Designing an antibody against a bleomycin resistance protein

The target is a bacterial bleomycin resistance protein: MTKITFNHVIPQFRIFDVDKAKEFYLKFLGFELKWEYRSDEAGPVYMEVSKADFSIHLTENHGDCCPGSSVFIWMNGIDNYYQEISCRDYPFMNPQIEDASWGARLMIVIDPFGNKIMFNESTDK

The starting antibody Fv, numbered sequentially along each chain, is: VH: QVQLQQSGPELVRPGVSVKISCKGSGYNIKYSPMHWVKQSHAESLEWIGVINSFNDKTNYNQKFKDKATMTVDISSSTAYLELARLTSEDSAIYYCARGSVWTNVLAYWGQGTLVTVSS VL: DIVMTQTPKFLLVSAGDKVTITCKASQSVYLVLTWYQQKPGQSPKLLIYYVFNRYAGVPDRFTGSGYGTDFTFTISTVQAEDLAVYFCQQGFYRPLTFGGGTKVEIK

Structure prediction before any mutation:
């Protein structure tokens, strides 16, 4: 009898401009483009970007998801990541870390389309 | 609670420099970039720039690149704006402002520092 | 630089009137559009961020809408305490830029 396992979760974010998405996720956040797919020449793009163990699918398909989605992620090394992205010459954001009431240090990034990533590092020992 | 307390009014002659202070309390200045904004008239707000306290990285509005110098002293939780070679066009109220975790939103403002350049 | 064109420049209204202020960006700033209120003798105060999100303590009569280049700020039922200059601000491109302001007076 095979035990049920759920191995990996990949959020899908709605995008409206591939070049602006690449500036944000690749140049600013430092994600890698893993693959890019277009079903026909004029069709919408679907792509995977990732950093470490965190992957995101970015989609121009109107039926895949709604714009303005949000992801809450637990992470380690938030100070190092803050330093990494704060050193980039990106005109769209100046990131900030704040203490959150749920026992985390919080950094929020928001892409051009309103999608959010809430990076949380637990303050628990 | 977050508070930004600025230094008092300055009355100066043309050609001199002035240094405005902005002391932050109720938060960790190290991880919160500080913005500066100029208000020349009731309807005129201009962004001067932002300084990242973590690494002293600055981003200036090109208009102010040769006029303004932003610095921060983490140990005193104080940000500074120095304005050089003042002219009458520099007479204005200068604000410090702290962002929020939400995109370039200036959630907290100092009370403003009036700079008057008299001929 | 992104030019934020704010209209009208001046409104004289009666208490209870609806106030509508428009802000147009010279190119898309997506959702990164903020509204501030500046009462006489005071610093600007954050009202609305991200187009339509009211900051803590901001009354329901203040609303915002829009996306991209065209943004609208509304006071549904203006009150005497709403006498102020209102500014839009885009935060997507460097440098950050403000609209020219709308002075709202109550007769």
């Amino acid at each position: 009898m095979t035990k049920i396992t759920f191995n990996h979760v990949i959020p899908q974010f709605r995008i409206f401009d591939v070049d602006k998405a690449k500036e944000f996720y690749l140049k600013f956040l430092g994600f890698e483009l893993k693959w890019e797919y277009r079903s026909d020449e004029a069709g919408p793009v679907y792509m995977e970007v990732s950093k470490a163990d965190f992957s995101i699918h970015l989609t121009e398909n109107h039926g895949d998801c709604c714009p303005g989605s949000s992801v809450f992620i637990w992470m380690n090394g938030i100070d190092n990541y803050y330093q990494e992205i704060s050193c980039r010459d990106y005109p769209f954001m100046n990131p900030q870390i704040e203490d959150a009431s749920w026992g985390a240090r919080l950094m929020i990034v928001i892409d051009p389309f309103g999608n959010k990533i809430m990076f949380n590092e637990s303050t628990d020992k | 609670q977050v508070q930004l307390q600025q230094s008092g009014p300055e009355l100066v002659r043309p050609g001199v420099s002035v240094k405005i202070s902005c002391k932050g309390s109720g938060y960790n200045i190290k991880y919160s970039p500080m913005h500066w904004v100029k208000q020349s008239h009731a309807e005129s707000l201009e962004w001067i720039g932002v300084i990242n306290s973590f690494n002293d990285k600055t981003n200036y509005n090109q208009k102010f690149k040769d006029k303004a110098t932003m610095t921060v002293d983490i140990s005193s939780s104080t940000a500074y704006l120095e304005l050089a070679r003042l002219t009458s066009e520099d007479s204005a109220i200068y604000y410090c402002a702290r962002g929020s975790v939400w995109t370039n939103v200036l959630a907290y403002w100092g009370q403003g520092t009036l700079v008057t350049v008299s001929s | 630089d992104i030019v934020m064109t704010q209209t009208p420049k001046f409104l004289l209204v009666s208490a209870g009137d609806k106030v509508t202020i428009t802000c147009k960006a010279s190119q898309s700033v997506y959702l990164v559009l903020t509204w501030y209120q500046q009462k006489p003798g005071q610093s600007p105060k954050l009202l609305i961020y991200y187009v339509f999100n009211r900051y803590a303590g901001v009354p329901d009569r203040f609303t915002g809408s829009g996306y991209g280049t065209d943004f609208t700020f509304t006071i549904s039922t203006v009150q005497a305490e709403d006498l102020a200059v209102y500014f839009c601000q885009q935060g997507f491109y460097r440098p950050l830029t403000f609209g020219g302001g709308t002075k709202v007076e109550i007769k």

All structures and binding effects described here come from computation, and none has been measured.

The binder bearing heavy-chain S32N is predicted to perform about like the starting design, our initial reference. Ser32, in CDR-H1, rests against Gln96 in a target loop. Asparagine is larger but still polar, which may make it tolerable. The variant cannot be placed reliably on the target, however, so its contacts are unknown. The reference is unchanged.

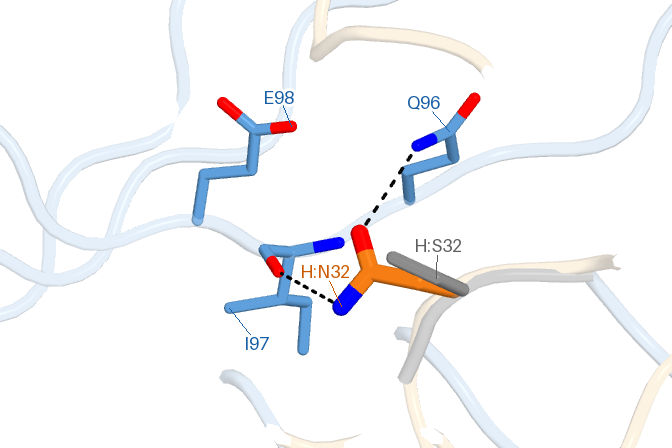
Heavy-chain S32N near target Gln96, Ile97 and Glu98, with the old side chain gray, the new one orange and target residues blue. Dashes in these pictures mark polar contacts in a single prediction; the text goes by what most predictions agree on, which may be fewer bonds.

The predicted affinity conferred by heavy-chain Y31Q trails that of the reference. Tyr31, in CDR-H1, hydrogen-bonds to target Asp79 and lies against Asp79, Tyr82 and Ile97, bridging a helix and a loop. Its backbone also pairs with that of Ile97. No dependable structure emerges for the variant, but we can infer that glutamine, though able to hydrogen-bond, is a poor substitute for the broad ring. Tyr31 stays.

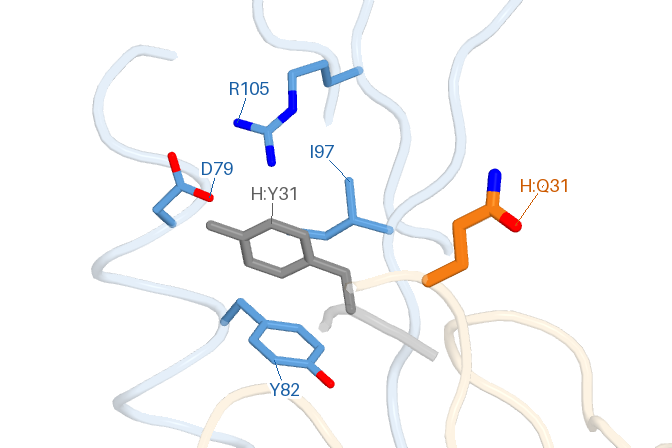
Heavy-chain Y31Q laid onto the earlier design's pose, with target Asp79, Tyr82, Ile97 and Arg105.

As a result of heavy-chain Y31T/N55D/R98A, predicted affinity decreases. Besides losing the Tyr31 ring, the variant removes the salt bridge from CDR-H3 Arg98 to target Glu98. It also puts a negative charge at CDR-H2 position 55, where asparagine only grazed target Ser86 and Cys87. The binding geometry is uncertain and any of the three could be costly, so all are dropped without singling one out.

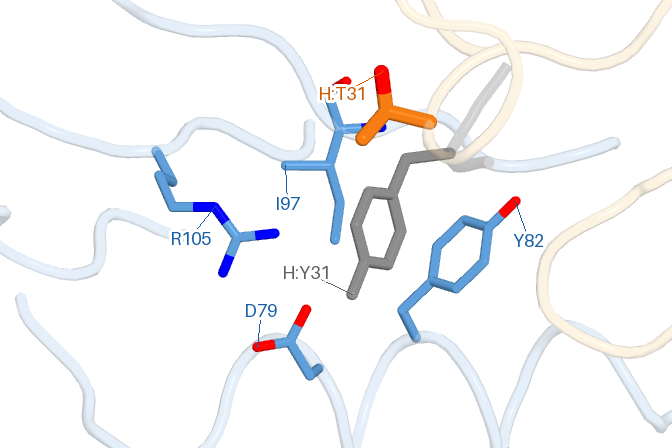
Heavy-chain Y31T laid onto the earlier design's pose, with target Asp79, Tyr82, Ile97 and Arg105.

Heavy-chain N55R with light-chain Y30L/Y93H is set against the reference, and its modelled binding is inferior. Light-chain Tyr30 in CDR-L1 lies against target Pro112, and Tyr93 in CDR-L3 against target Phe92. Aromatic rings suit such partners, and smaller replacements may cover them less well. Arginine meanwhile adds bulk and charge at the peripheral heavy-chain position 55. Without a trustworthy structure these explanations remain tentative, and the reference stands.

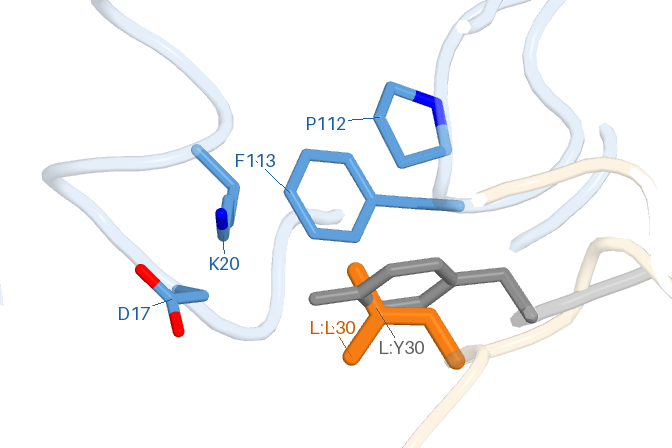
Light-chain Y30L with target Asp17, Lys20, Pro112 and Phe113.

The light-chain L31M variant is judged a better binder than the reference in the predictions. Leu31, in CDR-L1, only brushes target Pro112, Phe113 and Gly114. Met31 settles against Pro112 and Phe113 and forms a backbone-to-backbone hydrogen bond with Pro112. Its flexible, unbranched side chain probably lets the two loops fit together more closely.

Other contacts shift too. Light-chain Tyr30 reaches target Asp17, light-chain Val32 meets target Phe92, and heavy-chain Asn104 bonds to the backbone of target Pro91. Heavy-chain Val50 leaves target Asn94, and light-chain Tyr93 leaves target Phe92. This variant becomes the reference.

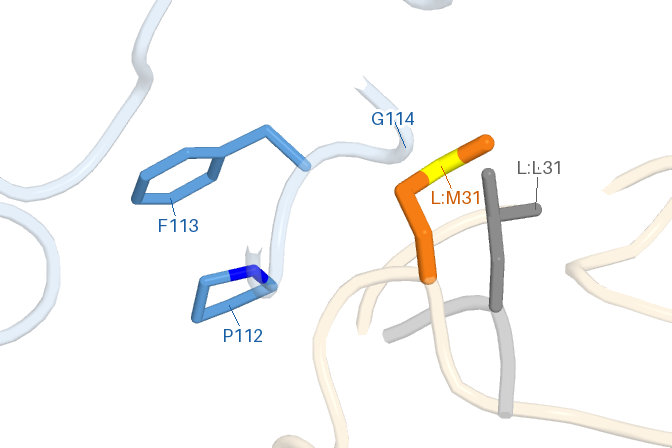
Light-chain L31M with target Pro112, Phe113 and Gly114.

Heavy-chain Y31I looks like a large downgrade in computed binding. Isoleucine is hydrophobic, but it has neither a flat ring to lay against target Tyr82 and Ile97 nor a hydroxyl to offer Asp79. The variant's placement is unresolved, yet taken with glutamine it suggests that this site needs tyrosine's combination of shape and polarity. Tyr31 is retained.

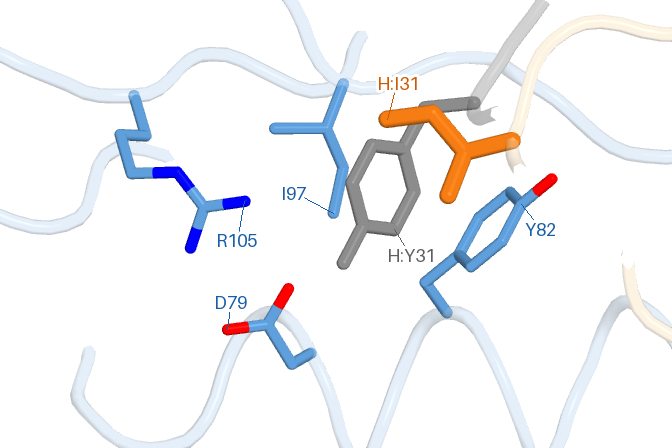
Heavy-chain Y31I with target Asp79, Tyr82, Ile97 and Arg105.

The binder bearing heavy-chain V101A is predicted to outperform the reference. Val101, in CDR-H3, touches Glu98 and Ile108 on the target's strands, whereas alanine keeps only the Ile108 contact. The contacts do not explain why less side chain helps here. Ala101 is carried forward.

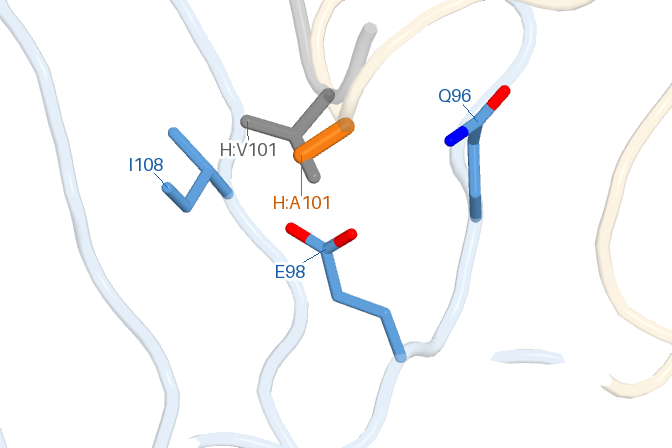
Heavy-chain V101A with target Gln96, Glu98 and Ile108.

The predicted affinity conferred by heavy-chain G99I exceeds that of the reference. Gly99, in CDR-H3, offers only a backbone hydrogen bond to target Gln96. Isoleucine adds a nonpolar side chain against Met93, Pro95 and Gln96, plausibly filling space that glycine left empty.

Elsewhere in the heavy chain, the Tyr31 backbone bonds to target Tyr82, Ser32 rests on Gln96, and Asn52 bonds to Ser86. In exchange, Pro33 loses target Asn94, Trp102 loses Ile110, and Lys57 gives up a salt bridge to Asp89. Ile99 joins the reference.

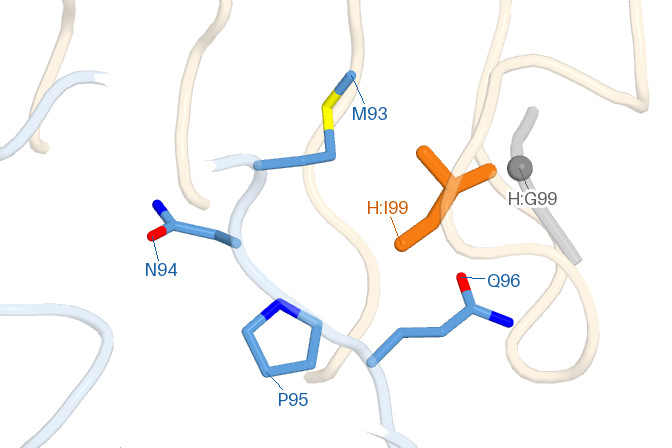
Heavy-chain G99I with target Met93, Asn94, Pro95 and Gln96.

With heavy-chain A101Q and light-chain M31D/R94V, affinity is expected to decrease. Gln101 keeps alanine's current contacts with target Gln96 and Glu98, reaches Ile108, and hydrogen-bonds to the backbones of Leu106 and Ile108. Light-chain Val94 touches target Pro91 as arginine did, and heavy-chain Lys57 gains Cys87 and regains Asp89.

However, light-chain Asp31 loses methionine's backbone bond and hardly meets target Pro112 and Phe113, a nonpolar patch ill suited to a charge. Heavy-chain Ile99 also withdraws from target Pro95 and Gln96, and light-chain Tyr30 from Asp17. The lost packing may outweigh the new bonds, though no single substitution can be blamed. None is kept.

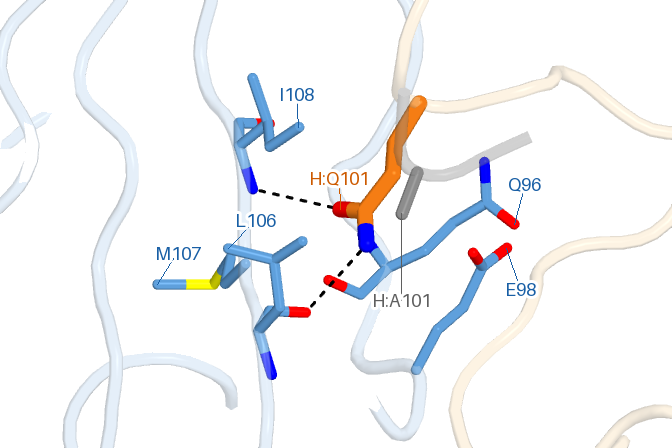
Heavy-chain A101Q with target Gln96, Glu98, Leu106, Met107 and Ile108.

Heavy-chain A101V is set against the reference, and its modelled binding is about the same. Valine adds target Leu106, Met107 and Ile108 to alanine's contacts, and light-chain Tyr50 gains target Gly114. More contact evidently need not mean a better design. Alanine's earlier advantage does not recur with Ile99 present, suggesting that the preference depends on the surroundings. Ala101 remains.

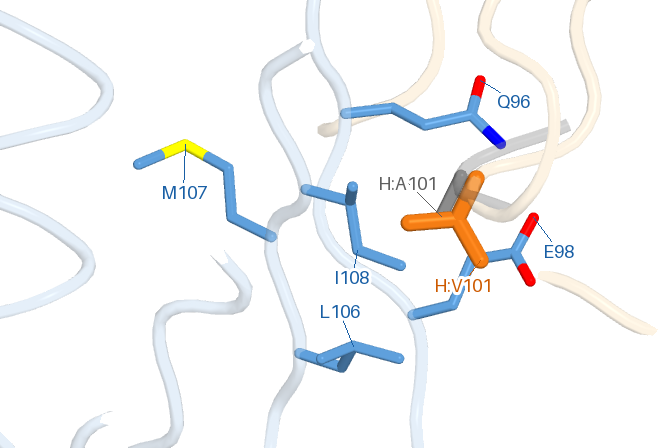
Heavy-chain A101V with target Gln96, Glu98, Leu106, Met107 and Ile108.

The light-chain L96Y variant is judged roughly equivalent to the reference in predicted binding. Both side chains touch target Met93 from CDR-L3, and tyrosine adds a hydrogen bond to the backbone of Pro91. That bond may merely repay the cost of taking the polar groups out of water. Leu96 stays.

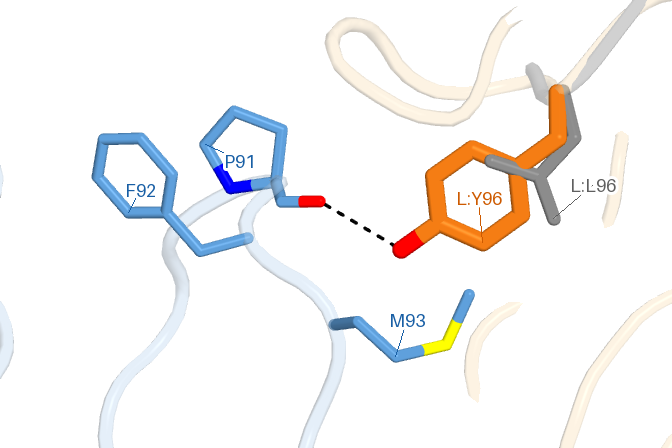
Light-chain L96Y with target Pro91, Phe92 and Met93.

Heavy-chain A101V with light-chain G91S/L96Y looks like an upgrade in computed binding. Val101 lies against target Glu98, Leu106 and Ile108, while Tyr96 again touches Met93 and bonds to the Pro91 backbone. Ser91, in CDR-L3, skims target Pro91 as glycine did, and now Met93 too.

A101V and L96Y each made little difference alone. Serine might steady the loop, or the substitutions might cooperate, but G91S has not been tried separately. All three enter the reference.

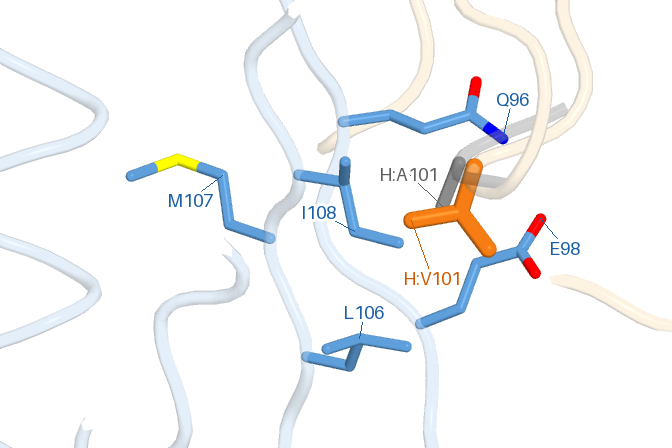
Heavy-chain A101V with target Gln96, Glu98, Leu106, Met107 and Ile108.

The binder bearing heavy-chain Y31T/N104R is predicted to underperform the reference. Thr31 still touches target Tyr82 and hydrogen-bonds to the Ile97 backbone, but loses Asp79 entirely, along with the backbone bond to Tyr82. In CDR-H3, Asn104 touched target Ile110. Arginine extends to Pro95 and Ile108 as well and bonds to the backbones of Asn94 and Ile108, bringing a charge among largely nonpolar side chains.

Heavy-chain Ser32 and Arg98 also lose their hydrogen bonds to target Gln96. The result fits the other Tyr31 replacements, although Arg104 may contribute. Neither substitution is adopted.

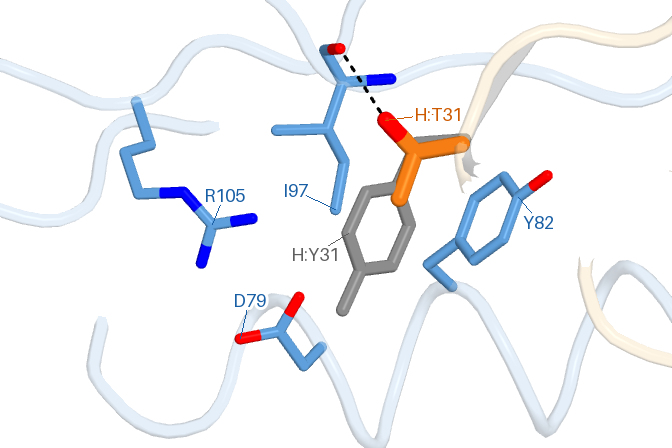
Heavy-chain Y31T with target Asp79, Tyr82, Ile97 and Arg105.

The predicted affinity conferred by light-chain F92I/Y93D exceeds that of the reference. In CDR-L3, Ile92 keeps phenylalanine's contacts with target Phe92 and Pro112 but leaves Lys20. Tyr93 only skirted target Lys20 and Pro91, and Asp93 skirts Pro91 alone. Heavy-chain Asn52 gains a hydrogen bond to target Tyr82, while light-chain Tyr30 loses one to Asp17. Isoleucine may suffice for the nonpolar patch while aspartate suits an exposed edge, but the contacts do not clearly explain the gain. Both are kept.

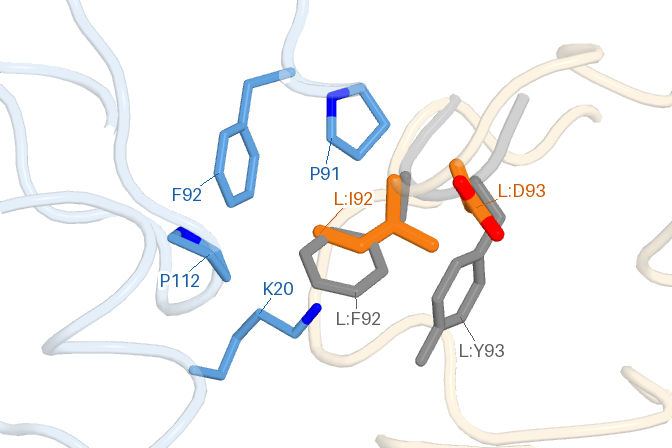
Light-chain F92I/Y93D with target Lys20, Pro91, Phe92 and Pro112.

This variant is the best overall, with a confidently modelled interface and far better predicted binding than the start. It carries heavy-chain G99I and light-chain L31M/G91S/F92I/Y93D/L96Y, with heavy-chain position 101 back to valine.

Its sequence is: VH: QVQLQQSGPELVRPGVSVKISCKGSGYNIKYSPMHWVKQSHAESLEWIGVINSFNDKTNYNQKFKDKATMTVDISSSTAYLELARLTSEDSAIYYCARISVWTNVLAYWGQGTLVTVSS VL: DIVMTQTPKFLLVSAGDKVTITCKASQSVYMVLTWYQQKPGQSPKLLIYYVFNRYAGVPDRFTGSGYGTDFTFTISTVQAEDLAVYFCQQSIDRPYTFGGGTKVEIK

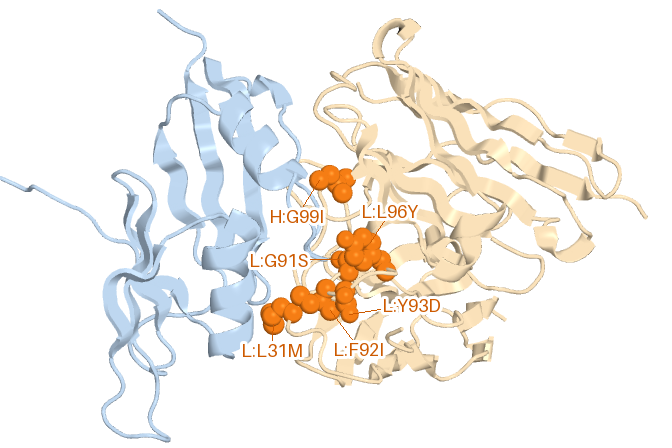
The final complex, with the target pale blue, the binder pale orange and side chains that differ from the start as orange spheres.

The predictions favor tyrosine at heavy-chain position 31, spanning target Asp79, Tyr82 and Ile97. They also favor nonpolar side chains on two target loops: isoleucine at heavy-chain 99 against Met93, Pro95 and Gln96, and methionine at light-chain 31 against Pro112 and Phe113. Heavy-chain 101 accepts alanine or valine, while neighboring Trp102 covers target Leu106, Ile108 and Met118. Light-chain Ser91, Ile92, Asp93 and Tyr96 are supported only in combination.

The favored design also keeps light-chain Tyr30 on target Pro112, and salt bridges from heavy-chain Arg98 to target Glu98 and from light-chain Arg94 to target Asp89, though none is tested alone. The predictions argue against replacing heavy-chain Tyr31 and, less firmly, against charges at light-chain 31 or heavy-chain 104. They give little support to adding hydrogen bonds at the expense of existing packing.